Client: The target is CyaY, an iron-sulfur cluster assembly protein from Gammaproteobacteria: MSLSNSQFHDLVDTTQINLEDIIDNSDVDIDIENSAGILTLTFENQHQLILSRQEPLKQLWLADRTGGFHFDYDSSQTAWYCAGTEQTLGQMLSDILLAHTQHNFDLSSL

The starting binder is a nanobody: QVQLQESGGGLVQAGGSLRLSCAASGNSDAIRHVGWYRQAPGKEREFVAAIYSEDITDYADSVKGRFTISRDNAKNTVYLQMNSLKPEDTAVYYCASLTNDYWGQGTQVTVSS

Predicted starting complex, target first:
Amino acid sequence: MSLSNSQFHDLVDTTQINLEDIIDNSDVDIDIENSAGILTLTFENQHQLILSRQEPLKQLWLADRTGGFHFDYDSSQTAWYCAGTEQTLGQMLSDILLAHTQHNFDLSSL
Amino acid sequence: QVQLQESGGGLVQAGGSLRLSCAASGNSDAIRHVGWYRQAPGKEREFVAAIYSEDITDYADSVKGRFTISRDNAKNTVYLQMNSLKPEDTAVYYCASLTNDYWGQGTQVTVSS
Repeated sequence: MSLSNSQFHDLVDTTQINLEDIIDNSDVDIDIENSAGILTLTFENQHQLILSRQEPLKQLWLADRTGGFHFDYDSSQTAWYCAGTEQTLGQMLSDILLAHTQHNFDLSSL
Repeated sequence: QVQLQESGGGLVQAGGSLRLSCAASGNSDAIRHVGWYRQAPGKEREFVAAIYSEDITDYADSVKGRFTISRDNAKNTVYLQMNSLKPEDTAVYYCASLTNDYWGQGTQVTVSS
């Protein structure tokens, strides 16, 4: 199923809100900024993780100083999926946040 | 198809300056998320600086305060201004489009004492 621009942005907005809620409800010190549809996480060591959107491709993009990944929405899994790593956004973010914070986040709902 | 071309490398004395350019061919999205990396002989490639959406920037501790990354969207080009260069900055410098997973071929920077 192809996504309209509106459907794409609704899915991304929902994903970002859910992530923000999970982090905000935790005791972990992560600075969150959502500006112009871009979510920026800043960790205690000042390293950043950027979750942005690319409308023409209908993709979510995740980037930091080590590299970048792009995710397509997979309606059969109801999740954002990275073909290159064969992982969902939630799976990859859990690993990334664990590495930065030593905290296990349950991000299966993303 | 996106292609990246680095330029501006060369030989410079310690304390000097160079500006590297990373010009992208293709659409303007090629430079939305760009990183600079460097590799000295016998070492692993290391992060130098990145520019992301909305001009959010990131720098390795070893270059912070000396290097400045910037973007000119009209020219589809990202720059790395390198000031106060040191011999340990000697390396091949690569730019990479992190959104499209494309890498340039590299440009040599050699800093002599």

Where do they meet?

Consultant: On target strands spanning Ile38 to His70, plus the loop holding Arg65 and Thr66. The binder uses its CDR loops and framework residues Tyr37 and Phe47, numbered sequentially along the chain. Every structure and outcome here is computed, not measured. Each variant is compared with the baseline, the best design so far.

Client: Is T57L, in CDR2, likely to make the binder stickier?

Consultant: Yes, likely stickier, so it enters the baseline. Threonine and leucine both only graze target Gln48, so local contacts don't explain the gain. Elsewhere, the backbone of binder Thr99 gains a hydrogen bond to target His70.

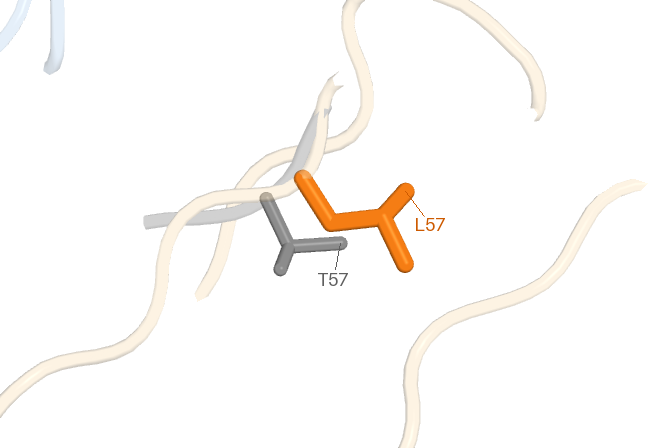
T57L, with no target residue near enough to draw; close-ups show old side chains gray, new ones orange and target residues blue. Throughout, dashed lines are the polar contacts of just the one model drawn; some don't hold up in repeat predictions, and the text doesn't count them.

Client: Is T99M, in CDR3, harmful or helpful to the complex?

Consultant: Helpful, the prediction says, and it is carried forward. Threonine rests against target Trp61 and Gly68. Methionine keeps those contacts and the backbone bond to His70, and also lies against Phe69 and His70. Its long, flexible side chain probably covers this aromatic patch better.

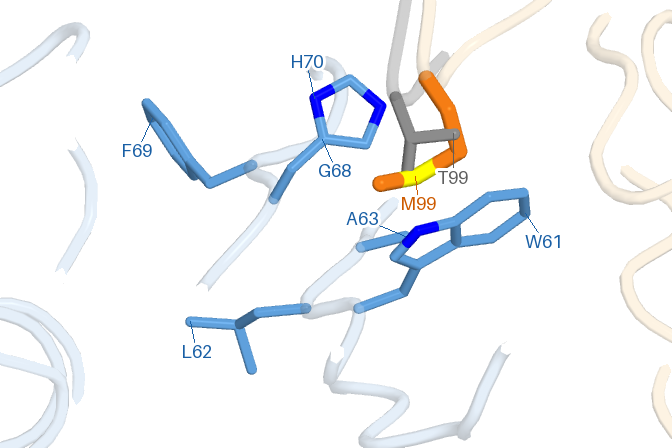
T99M with target Trp61, Gly68, Phe69 and His70.

Client: Would D58N, in CDR2, disrupt binding?

Consultant: Yes, predicted binding is severely disrupted. Binder Asp58 forms a salt bridge with target Arg65, and with asparagine no reliable binding arrangement emerges. The shapes are similar, which points to the lost charge.

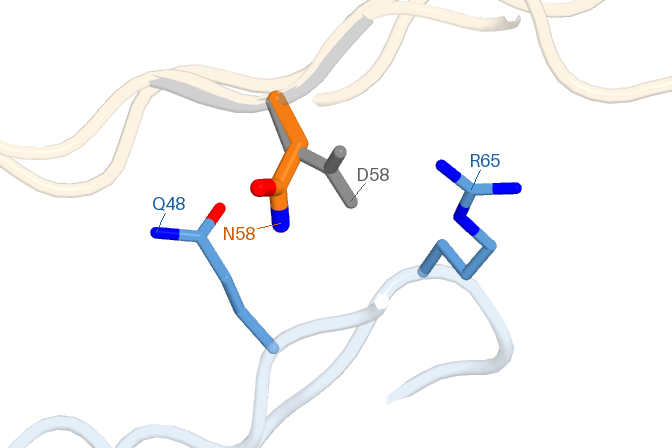
D58N overlaid on the baseline pose, with target Gln48 and Arg65.

Client: Does the L98S variant, in CDR3, bind less or more avidly than the baseline?

Consultant: Less avidly, as modelled. Leucine sits against target Gly67 and makes a backbone-to-backbone hydrogen bond with Gly68. Serine loses both, only brushing Trp61, Gly68 and His70. Binder Met99 and Asn100 take up contact with Gly67, but CDR1 loses contacts with target Gln54 and Trp61. Serine may be too small to seat the loop.

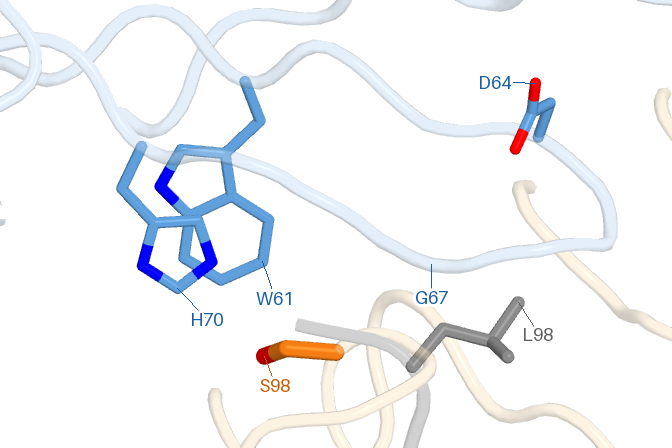
L98S with target Trp61, Asp64, Gly67 and His70.

Client: How does binding shift, if at all, with Y52V in CDR2?

Consultant: Sharply downward in the prediction. Tyrosine lies against target Ile50, Ala63 and Asp64, and hydrogen-bonds to the backbone of Asp64 and Arg65. Valine yields no dependable complex; though hydrophobic, it is probably too short to span that surface.

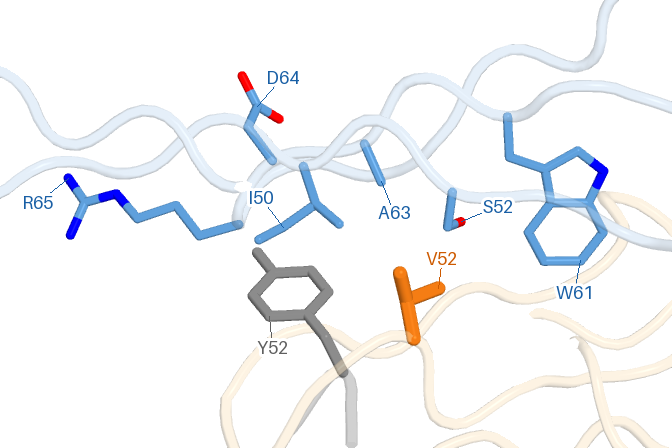
Y52V with target Ile50, Ala63, Asp64 and Arg65.

Client: Is H33S, in CDR1, likely to make it stickier?

Consultant: No, likely far less sticky. Histidine hydrogen-bonds to target Ser52 and leans on Trp61, whereas serine just skims Trp61. Binder Tyr52 also loses its bond to target Asp64, and binder Met99 its packing against Phe69 and His70. The histidine ring may help position both neighboring loops.

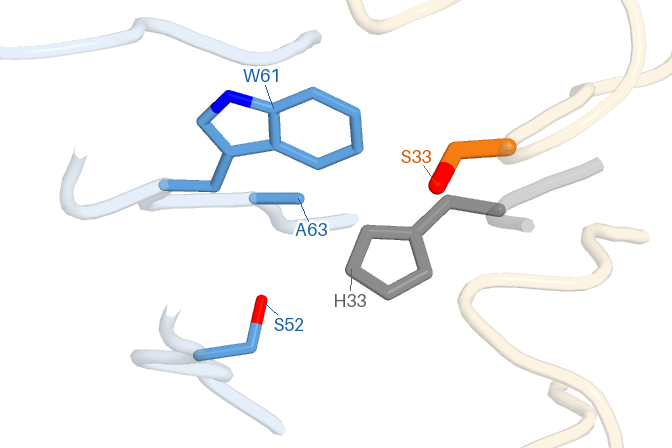
H33S with target Ser52, Trp61 and Ala63.

Client: Does Y52P help or harm the complex?

Consultant: It is predicted to do great harm. With proline, the binder finds no convincing position on the target. Proline presumably cannot match tyrosine's reach across target Ile50, Ala63 and Asp64, and it may also strain CDR2.

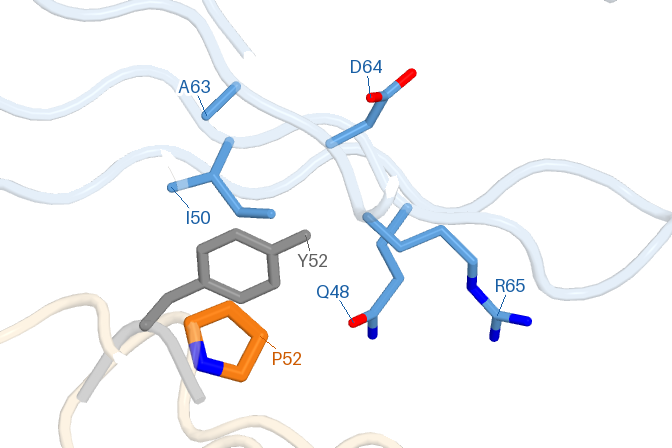
Y52P with target Ile50, Ala63, Asp64 and Arg65.

Client: Would Y59D, in CDR2, disrupt binding?

Consultant: No, modelled binding looks undisturbed, and the baseline stands. Tyr59 hydrogen-bonds to target Arg65 through its backbone, while aspartate is only marginally in contact. Binder Tyr52 loses its bond to target Asp64, but binder His33 and Glu54 gain contacts with Ala63 and Ile38, perhaps compensating.

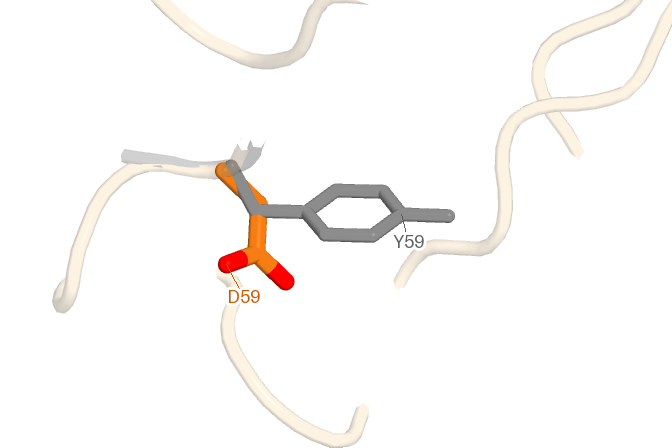
Y59D, with no target residue near enough to draw.

Client: Does the I56Q variant, in CDR2, bind less or more avidly?

Consultant: Less avidly, by prediction. Isoleucine nestles against target Ile38. Glutamine instead touches and hydrogen-bonds to Thr40, and the backbone of binder Leu57 gains a bond to target Gln48. The new polar contacts apparently don't make up for the hydrophobic one.

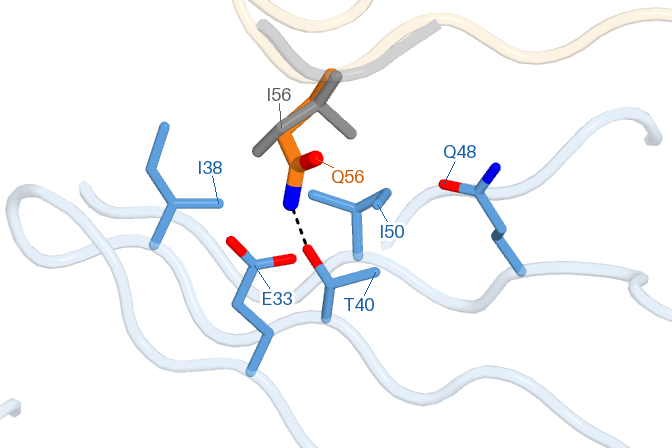
I56Q with target Ile38, Thr40, Gln48 and Ile50.

Client: Which way, if any, does binding move with Y52D?

Consultant: The computed shift is steeply downward, with no trustworthy placement of the binder. Aspartate removes the ring and would put a negative charge near target Ile50 and Asp64, probably a poor match for both.

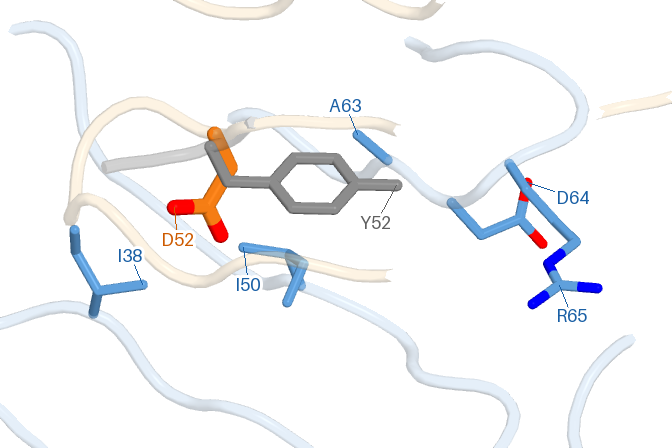
Y52D overlaid on the baseline pose, with target Ile50, Ala63, Asp64 and Arg65.

Client: Is M99L likely to make the binder stickier?

Consultant: No, likely less sticky. Leucine retains methionine's contacts with target Trp61, Gly68 and Phe69, but loses both the packing and the backbone bond with His70. Hydrophobicity alone seems insufficient; methionine's unbranched length probably matters.

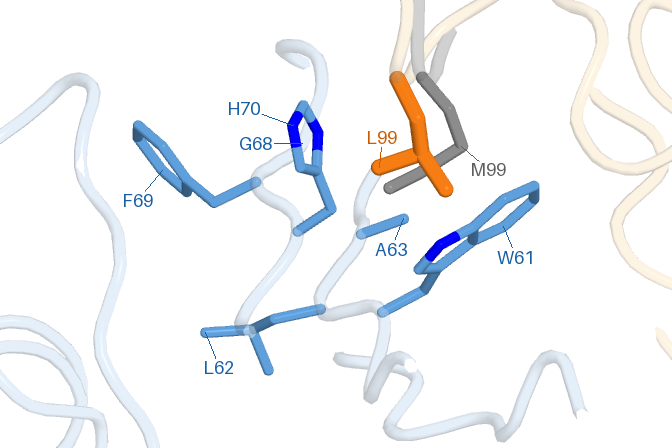
M99L with target Trp61, Gly68, Phe69 and His70.

Client: Is D29E, in CDR1, harmful or helpful?

Consultant: Neither; it is predicted to be roughly neutral and is not adopted. Aspartate hydrogen-bonds to target Gln54, while the longer glutamate rests against the target's Leu57 instead. Either the exchange is even or neither contact counts for much.

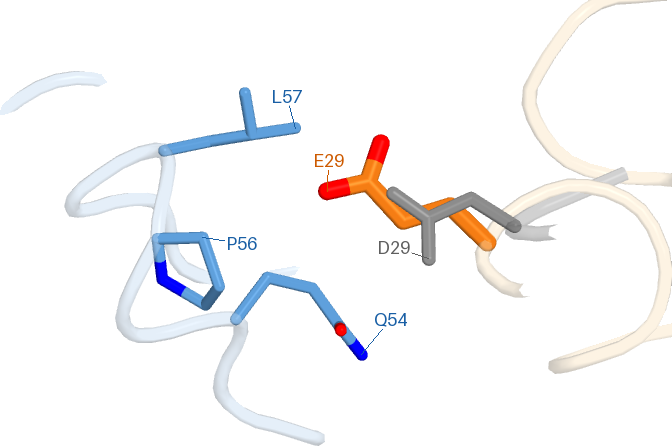
D29E with target Gln54, Pro56 and Leu57.

Client: Would D58T disrupt binding?

Consultant: Yes, badly in the model, which settles on no credible complex. Like asparagine, threonine is polar but cannot form the salt bridge to target Arg65. That strengthens the case for a negative charge here.

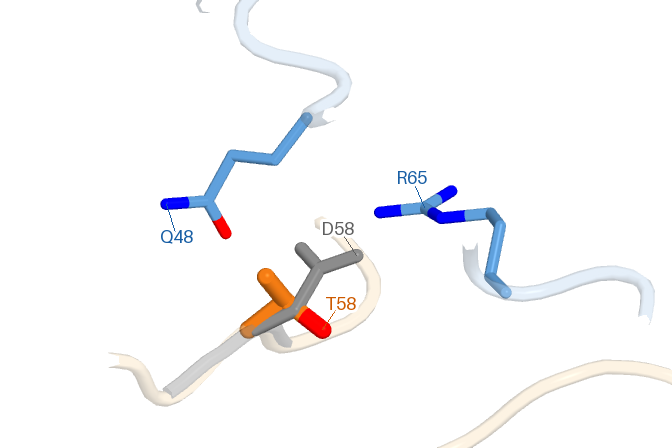
D58T overlaid on the baseline pose, with target Gln48 and Arg65.

Client: Does the I56M variant bind less or more avidly than the baseline?

Consultant: Far less avidly, as computed. Like glutamine, methionine leaves target Ile38 for Thr40, but makes no hydrogen bond there. Binder Tyr52 also loses its bond to target Asp64, and binder Met99 its contact with Phe69. This spot seems to suit a compact, branched side chain.

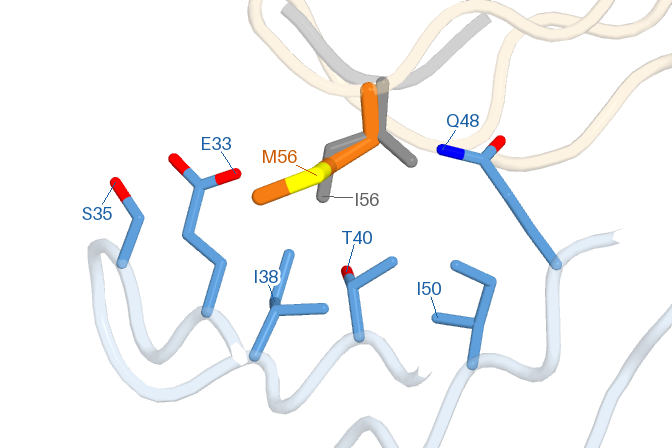
I56M with target Ile38, Thr40, Gln48 and Ile50.

Client: How does binding shift, if at all, with D29T?

Consultant: No real shift is expected, so aspartate stays. Threonine gives up the hydrogen bond to target Gln54 and only brushes Trp61. Taken with the glutamate result, this suggests the bond is dispensable.

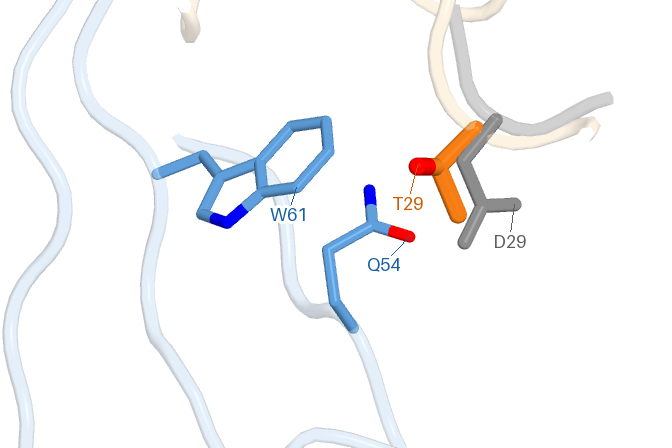
D29T with target Gln54 and Trp61.

Client: Is L98F likely to make the binder stickier?

Consultant: No, likely much less sticky. Phenylalanine still meets target Gly67, but its backbone bonds to His70 rather than Gly68. Binder Asp58 gains packing against target Arg65, yet binder Arg32 loses Trp61, and binder Tyr52 loses its packing against Asp64 and its bond to Arg65. The bulky ring may push the binder out of alignment.

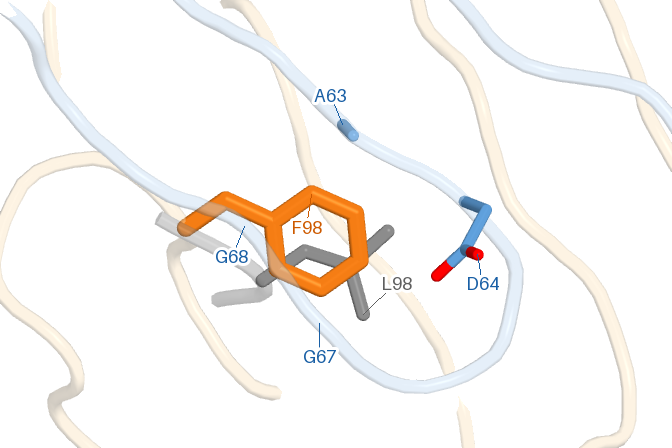
L98F with target Ala63, Asp64, Gly67 and Gly68.

Client: Is Y52N helpful or harmful?

Consultant: Very harmful, according to the prediction, which leaves the binder's placement unresolved. Asparagine can form hydrogen bonds, but probably lacks the length and flat surface to cover target Ile50, Ala63 and Asp64.

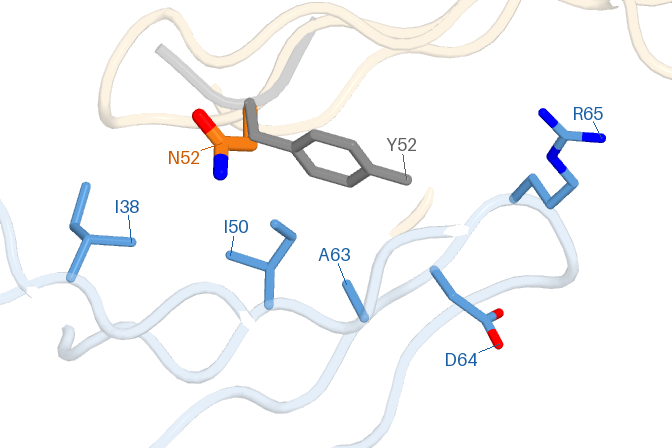
Y52N overlaid on the baseline pose, with target Ile50, Ala63, Asp64 and Arg65.

Client: Would Y52F disrupt binding?

Consultant: No, predicted binding is about the same, and the baseline keeps tyrosine. Phenylalanine loses the hydrogen bonds to the target backbone but still covers Ile50, Ala63 and Asp64. Set beside valine, proline, aspartate and asparagine, this suggests the aromatic ring matters much more than the hydroxyl.

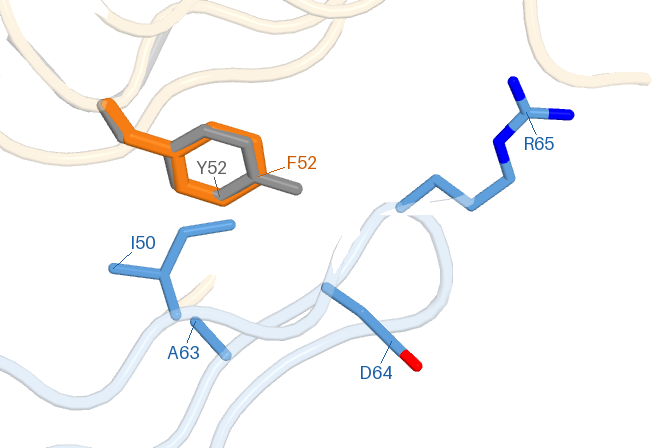
Y52F with target Ile50, Ala63, Asp64 and Arg65.

Client: Does the Y59W variant bind less or more avidly?

Consultant: About equally in the model, so it is not carried forward. Tryptophan preserves the backbone bond to target Arg65. Binder Tyr52 loses its bond to target Asp64 and binder Ile56 leaves Ile38, but binder Glu54 picks up Ala36 and Ile38, and His33 picks up Ala63. As with aspartate, the side chain at 59 seems to matter little.

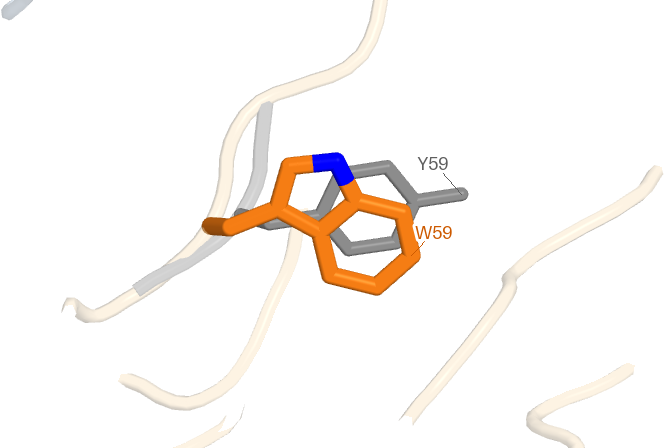
Y59W, with no target residue near enough to draw.

Client: Which design is best overall?

Consultant: T57L+T99M, predicted to bind far better than the start, though confidence in its interface is only moderate.

Its sequence is: QVQLQESGGGLVQAGGSLRLSCAASGNSDAIRHVGWYRQAPGKEREFVAAIYSEDILDYADSVKGRFTISRDNAKNTVYLQMNSLKPEDTAVYYCASLMNDYWGQGTQVTVSS

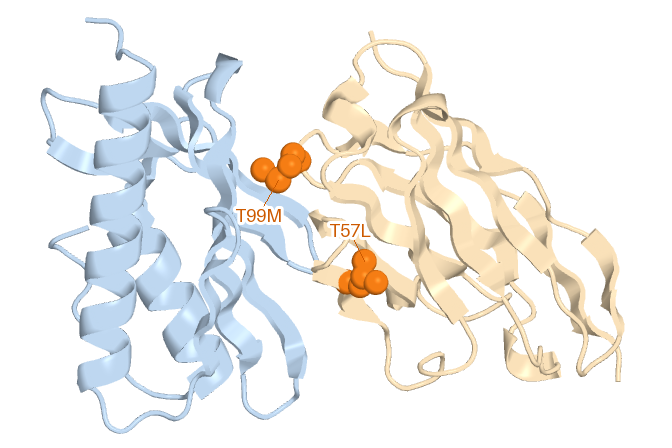
The final complex, with the target pale blue, the binder pale orange and side chains that differ from the start as orange spheres.

Client: What does this target want from a binder?

Consultant: In CDR2, the predictions favor an aromatic ring at 52 over target Ile50, Ala63 and Asp64, aspartate at 58 for target Arg65, and compact, branched isoleucine at 56 beside target Ile38. Leucine is preferred to threonine at 57, for unclear reasons.

In CDR1, they favor histidine at 33, between target Ser52 and Trp61. In CDR3, they favor mid-sized leucine at 98 against target Gly67, and long, flexible methionine at 99 across Trp61, Phe69 and His70. Binder positions 29 and 59 look tolerant.

They argue against removing the ring at 52 or the charge at 58, shrinking 33, lengthening 56, branching 99, or making 98 much smaller or larger.